# A nanobody against a GntR family regulator

A phenylalanine sits on a helical face of this target, a bacterial GntR family transcriptional regulator, with a methionine, a lysine and an arginine along the same stretch. The binder is a nanobody that covers this face and reaches a loop near the target's N-terminus. All structures here are modelled, and every effect on binding is computed from those models, not measured.

Target sequence: MLIIVDPHSGVPVYRQLMDQIKFHITTGLLKPGDELPSTRTLSSELGVNPMTISKAYSFLEREDVVERRPGRPLVVKSLPGETIKDKKMDQLKESLSSTVTMVKQLGIEYEEALKTFRELLEDKSDATAHYKEDDK

Starting nanobody: QVQLVESGGGLVQSGDSLRLSCTASGRTFGIDFMGWYRQAPGKRRELVADITRSGGTDYADSVKGRFTISRDNTKDTVYLQMNSLKPEDTAVYYCNAADPRSLGEYWGKGTQVTVSS

Computed backbone of the complex, before any changes:
Amino acid sequence: MLIIVDPHSGVPVYRQLMDQIKFHITTGLLKPGDELPSTRTLSSELGVNPMTISKAYSFLEREDVVERRPGRPLVVKSLPGETIKDKKMDQLKESLSSTVTMVKQLGIEYEEALKTFRELLEDKSDATAHYKEDDK
Amino acid sequence: QVQLVESGGGLVQSGDSLRLSCTASGRTFGIDFMGWYRQAPGKRRELVADITRSGGTDYADSVKGRFTISRDNTKDTVYLQMNSLKPEDTAVYYCNAADPRSLGEYWGKGTQVTVSS
Repeated sequence: MLIIVDPHSGVPVYRQLMDQIKFHITTGLLKPGDELPSTRTLSSELGVNPMTISKAYSFLEREDVVERRPGRPLVVKSLPGETIKDKKMDQLKESLSSTVTMVKQLGIEYEEALKTFRELLEDKSDATAHYKEDDK
Repeated sequence: QVQLVESGGGLVQSGDSLRLSCTASGRTFGIDFMGWYRQAPGKRRELVADITRSGGTDYADSVKGRFTISRDNTKDTVYLQMNSLKPEDTAVYYCNAADPRSLGEYWGKGTQVTVSS
């Protein structure tokens, strides 16, 4: 499982851990029934104190994305399709929040913003090509 | 809601000691983790020390052997004893508390620690 920790990012390491694990769950890299590494194993792999990993795992358990089993590793839960959809939409909303702020600050009209977003969604190519032509 | 109030910051000389405290108030019954982060000028915030309700501790490598975190669960207070202070320890020190049961993360407003050479 790929996890990249930056202790100097300004975001607490346990927050970085839990956010990346949730991202892997929602993208399907971690599937229902998959086991998370033990706190000791992940601590060794990342160079992070086991207590920090335990903190992240406690938040994940409370959010009901993983299940604690006595004497066994945490396991990724099988979530209802509606719950998975809600989590995906939450991630999309978070990503769009800064974009919406920028749209308002630039004074871009509502319908133009919607049209632009629709065009980006309909573009099957890598979206990076079209904004390289802007010299703003 | 939980409020965290830090105290004990100040200006000291290299080699001196200083003790920070942080008291949690409000809905504190679920707080399992309390600790200290710091942010030096021009740097991002980093962990200094963390402690669980049961007494498990974690320290940044840069402070091991010099700093000691402790906790009084009856007062919902965490302490940071900072010995052998160095100019590199100069930062705003923030108290942090975490309550996973309520998905709570709480931060104090910070206390300045300045270590002159």

Numbering runs sequentially along each chain, with no antibody scheme. Replacements are always in the binder, and each candidate is built on and compared with the current lead, initially the starting nanobody.

## Around the target's Met51 and Lys55

D50V: a far worse binder, by prediction. The binder's Asp50, in CDR2, lies against the target's Met51 and forms a salt bridge with Lys55. With valine, the model finds no reliable placement for the nanobody. Valine could suit methionine but cannot pair with lysine, so the lost charge is a likely cause.

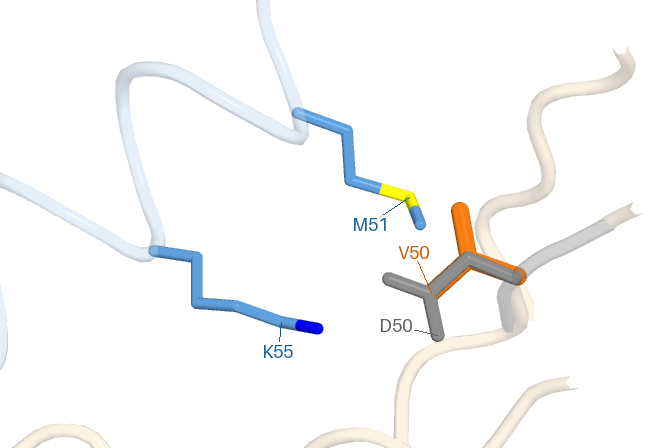
D50V overlaid on the earlier pose near Met51 and Lys55, with the old side chain gray, the new one orange and target residues blue. Here and below, any dashes link polar atoms that lie close in one sampled model; the discussion ignores those that don't recur across predictions.

In the F33D variant, the binder's predicted hold on the target is much weaker. Phe33, in CDR1, rests against the target's Met51 and Lys55, and aspartate leaves the binding geometry uncertain. An acid near lysine might look attractive, but the ring probably supplies nonpolar cover that a short carboxylate cannot.

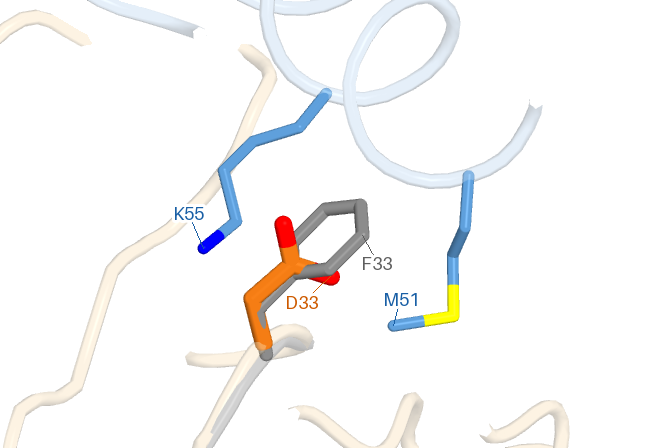
F33D overlaid on the earlier pose, beside the target's Met51 and Lys55.

## CDR3 and the target's Phe59

The A98L and L103H variant is predicted to bind the target far worse. In the current lead, Ala98 touches the target's Phe59, while Leu103 lies across Phe59, Arg62 and Glu63. The candidate has no dependable docking arrangement. Leucine may crowd the space alanine fills, or histidine may be too polar; the pair does not separate these possibilities.

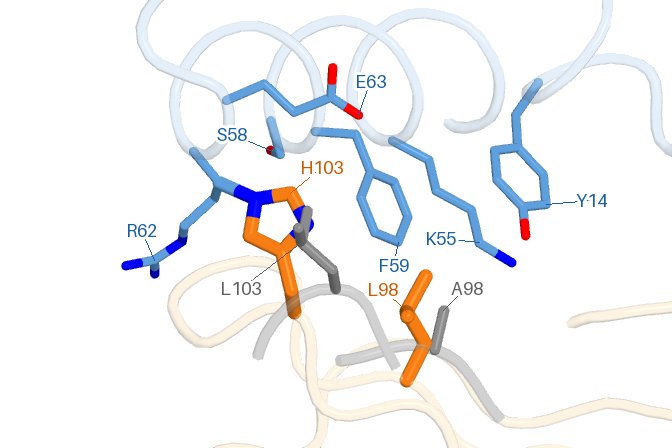
A98L and L103H with the target's Tyr14, Lys55, Ser58, Phe59, Arg62 and Glu63.

D99V with G104W makes predicted binding much weaker. Asp99 and Gly104 only graze the target's Phe59, yet the model cannot place this candidate with confidence. Such light contacts explain little. Losing an acid or a flexible glycine might instead reshape CDR3.

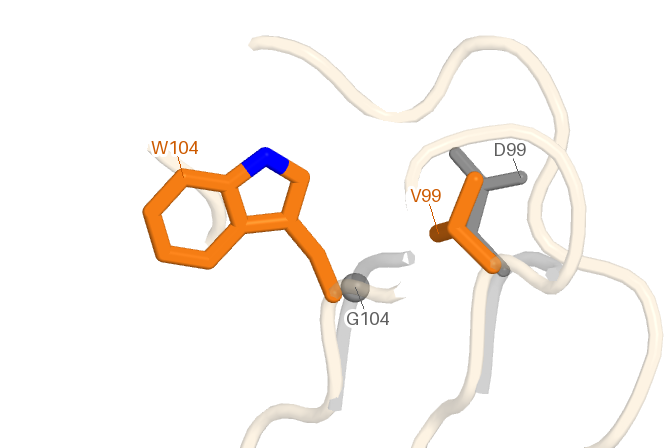
D99V and G104W overlaid on the earlier pose, with no target residue close enough to draw.

Quick pass on D99Y: it seems to hurt predicted binding badly. Tyrosine might be expected to turn Asp99's glancing contact with the target's Phe59 into ring stacking, but no trustworthy complex emerges. Position 99 may matter more to the loop's own shape than to direct contact.

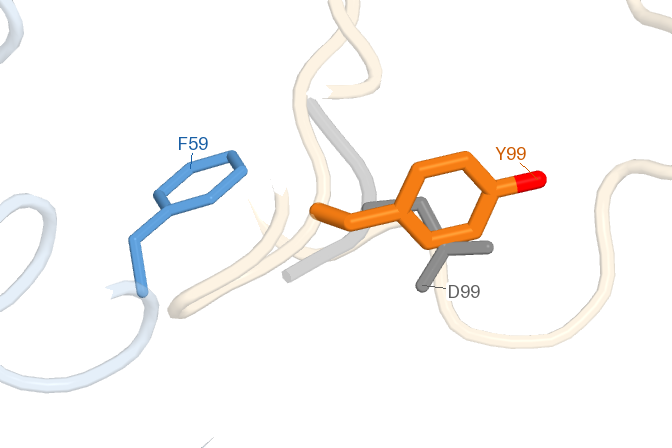
D99Y overlaid on the earlier pose, near the target's Phe59.

## CDR2 and the target's Met51

D50E with D99E: a better binder in the model. Glu50 keeps aspartate's contact with the target's Met51 and its salt bridge to Lys55, while Glu99 has no steady partner on the target. Elsewhere, the binder's Thr57 gains a backbone hydrogen bond to the target's Asn49. The binder also gives up Arg44's contact with His8, Arg45's hydrogen bond to the Gly10 backbone and Asp58's hydrogen bond to the target's Thr52.

Both replacements lengthen an acid without changing its charge, which may let the interface settle differently, but neither can be credited alone. Both carry forward into the current lead.

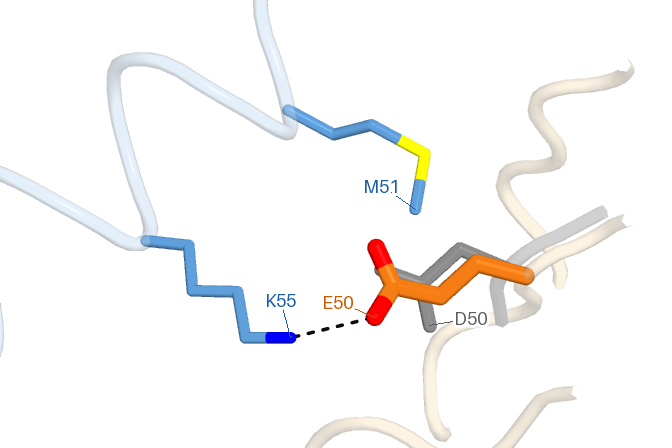
D50E beside the target's Met51 and Lys55.

In the I51V variant, the predicted hold on the target is essentially unchanged. The binder's Ile51 only brushes the target's Met51, as does valine. Both are branched and nonpolar, so the missing methyl group apparently matters little. The current lead keeps isoleucine.

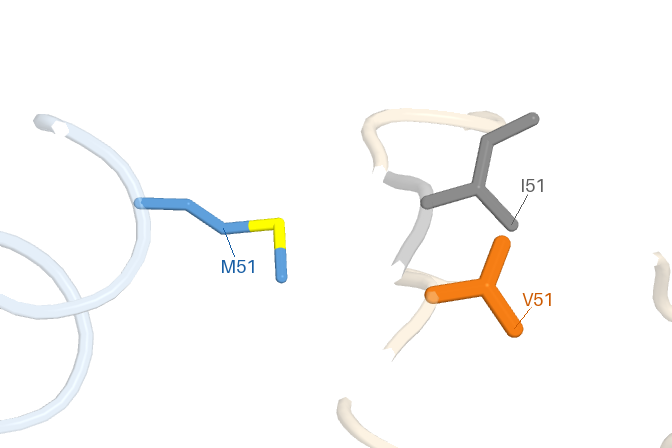
I51V near the target's Met51.

The T52K variant binds the target worse, as modelled. The binder's Thr52 sits against the target's Met51, and lysine retains that contact, so the contacts do not explain the decline. A long, positive side chain may be less comfortable than compact threonine on a face that already carries Lys55.

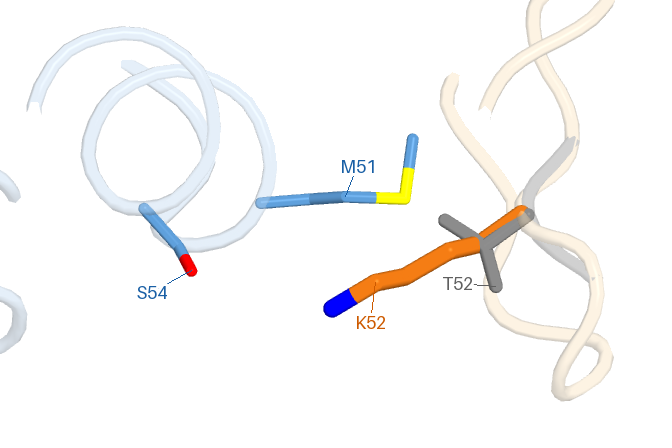
T52K with the target's Met51 and Ser54, the old binder overlaid on the new pose.

## The binder's loops along the helical face

P100V makes predicted binding much stronger. Pro100, in CDR3, contacts the target's Ser58 and Phe59; valine keeps both and also reaches Arg62. In the framework, Arg45 gains a backbone-to-backbone hydrogen bond with the target's Gly10 and Trp107 gains contact with Pro12. The binder's Arg44 loses contact with Gly10, and its Asp58 with the target's Met51.

Valine stays nonpolar while removing proline's backbone constraint, which plausibly lets CDR3 fit the helix more closely. This candidate becomes the current lead.

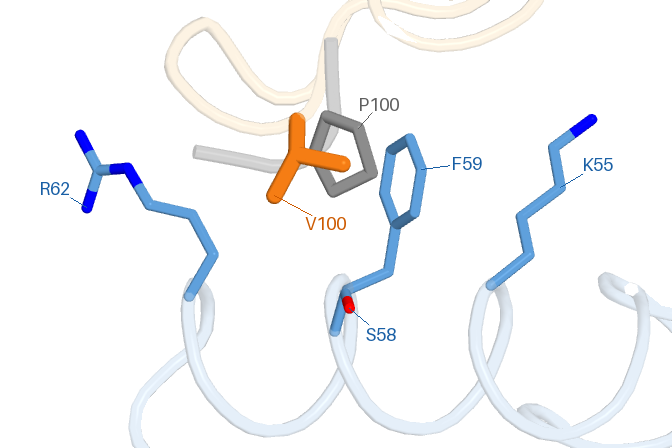
P100V with the target's Lys55, Ser58, Phe59 and Arg62.

Quick pass on V100P with L103F: the pair seems to hurt predicted binding severely. Val100 covers the target's Ser58, Phe59 and Arg62, and Leu103 meets Arg62 and Glu63. After the replacements, the nanobody's position is unresolved. The previous lead docks with Pro100 and differs from this candidate only at 103, suggesting that the rigid phenylalanine ring adds a problem of its own.

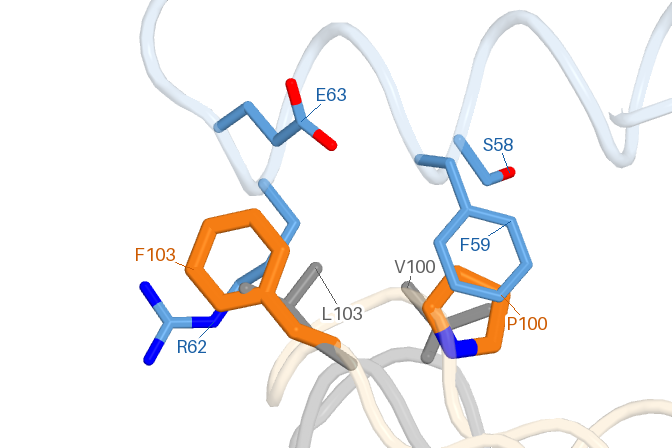
V100P and L103F with the target's Ser58, Phe59, Arg62 and Glu63.

E50K: a much poorer predicted binder. Glu50 touches the target's Met51 and pairs with Lys55, whereas the lysine candidate has no convincing bound arrangement. The reversal presumably turns attraction into repulsion. Together with D50V, this points to a need for negative charge here.

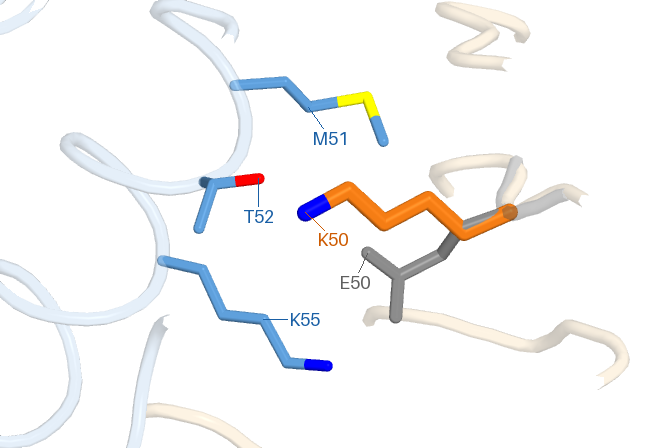
E50K overlaid on the earlier pose, with the target's Met51, Thr52 and Lys55.

In the I51P variant, the modelled hold on the target is far weaker. The binder's Ile51 has only marginal contact with the target's Met51, yet proline leaves the complex poorly defined. Since valine is tolerated, the likely cause is a distorted backbone between the binder's Glu50 and Thr52, both of which meet the target.

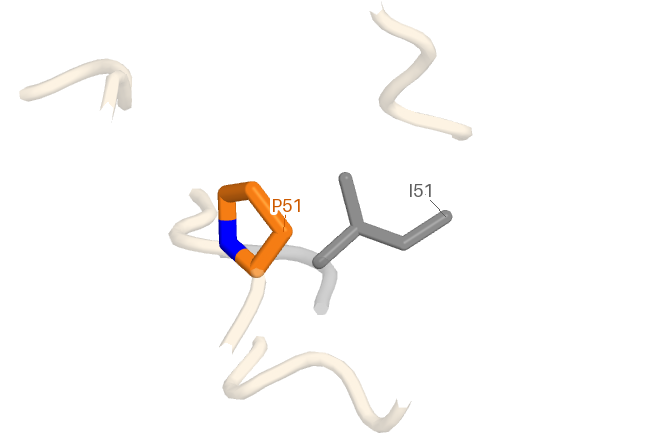
I51P, with no target residue close enough to draw.

The E50D and V100P variant is expected to bind the target far worse. Asp50 preserves the contact with the target's Met51 and the salt bridge to Lys55. Pro100 still meets Ser58 and Phe59 but lacks valine's reach to Arg62. The single P100V replacement suggests that position 100 accounts for much of the drop, leaving the share of the shorter acid unclear.

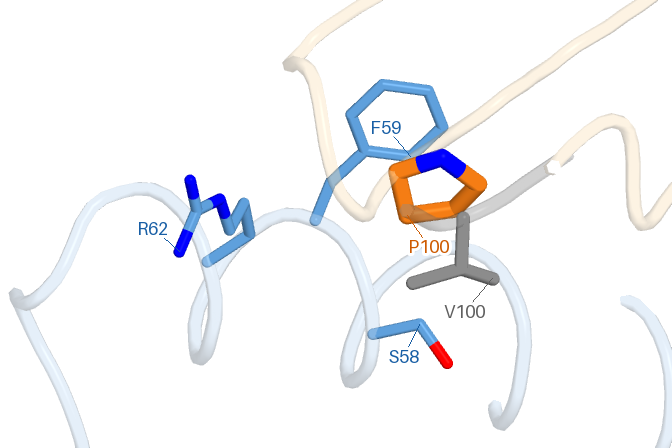
V100P with the target's Ser58, Phe59 and Arg62.

R101I with L103F makes computed binding much weaker. The backbone of Arg101 hydrogen-bonds to the target's Arg62, and Leu103 lies against Arg62 and Glu63. No reliable complex results for the pair. Isoleucine could in principle keep a backbone bond, and Phe103 is already suspect, so the effect of R101I itself remains open.

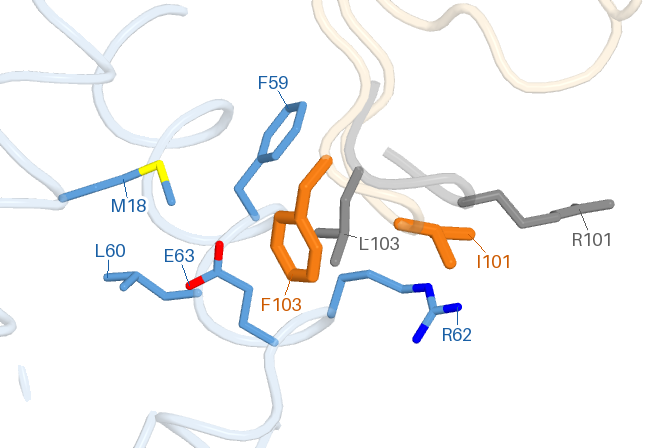
R101I and L103F overlaid on the earlier pose, with the target's Met18, Phe59, Leu60, Arg62 and Glu63.

Quick pass on F33Q with A98I: it seems very damaging to predicted binding. In the current lead, Phe33 lies along the target's Lys55 and Ala98 against Phe59; the candidate's placement is uncertain. Glutamine gives up the aromatic surface and isoleucine adds bulk. Either could be responsible, though F33D shows that losing the ring can be costly by itself.

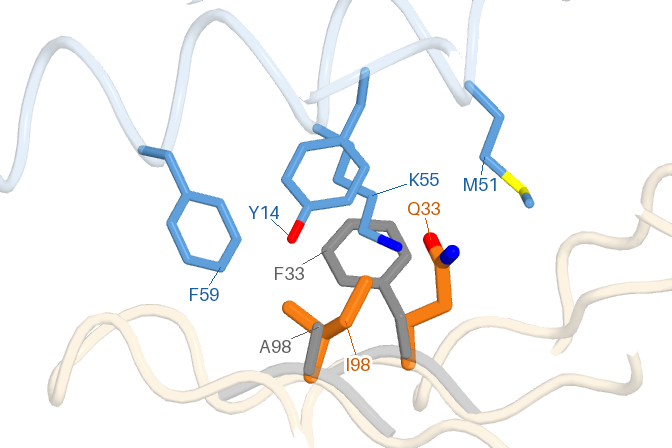
F33Q and A98I overlaid on the earlier pose, with the target's Tyr14, Met51, Lys55 and Phe59.

## What the target wants

The best design carries D50E, D99E and P100V. It is predicted to bind far better than the starting nanobody, with a confidently modelled interface.

Final nanobody: QVQLVESGGGLVQSGDSLRLSCTASGRTFGIDFMGWYRQAPGKRRELVAEITRSGGTDYADSVKGRFTISRDNTKDTVYLQMNSLKPEDTAVYYCNAAEVRSLGEYWGKGTQVTVSS

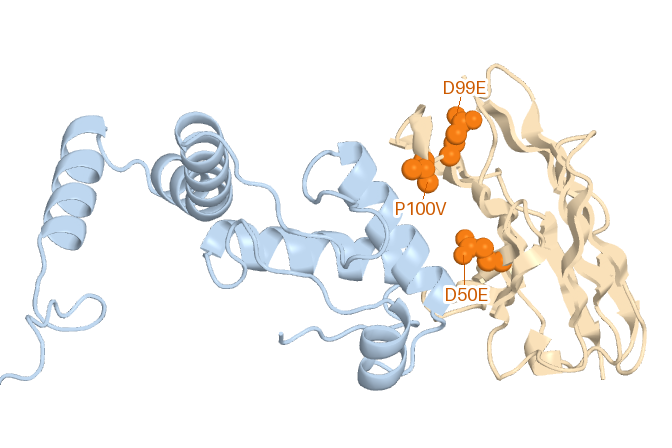
The whole final complex, with the target pale blue, the binder pale orange and side chains that differ from the start as orange spheres.

Around the target's Met51 and Lys55, the predictions favor an acid at binder position 50, phenylalanine at 33 and threonine over lysine at 52. Position 51 accepts isoleucine or valine.

Along the target's Ser58, Phe59, Arg62 and Glu63, the clearest preference is valine over proline at binder position 100. The predictions also support an acid at 99 and leucine at 103. Keeping Ala98, Arg101 and Gly104 is prudent, though they are changed only in pairs.

Untested binder positions complete the modelled interface. Asp58 hydrogen-bonds to the target's Asn49 and Glu105 to Tyr14. Tyr37 and Trp107 rest against the target's Pro12, while Arg44, Arg45 and Glu46 hydrogen-bond to its loop from His8 to Gly10.

The predictions argue against removing the acid that faces Lys55, adding positive charge nearby, putting proline at 51, or adding bulky nonpolar side chains to CDR3 simply because the target's Phe59 is close.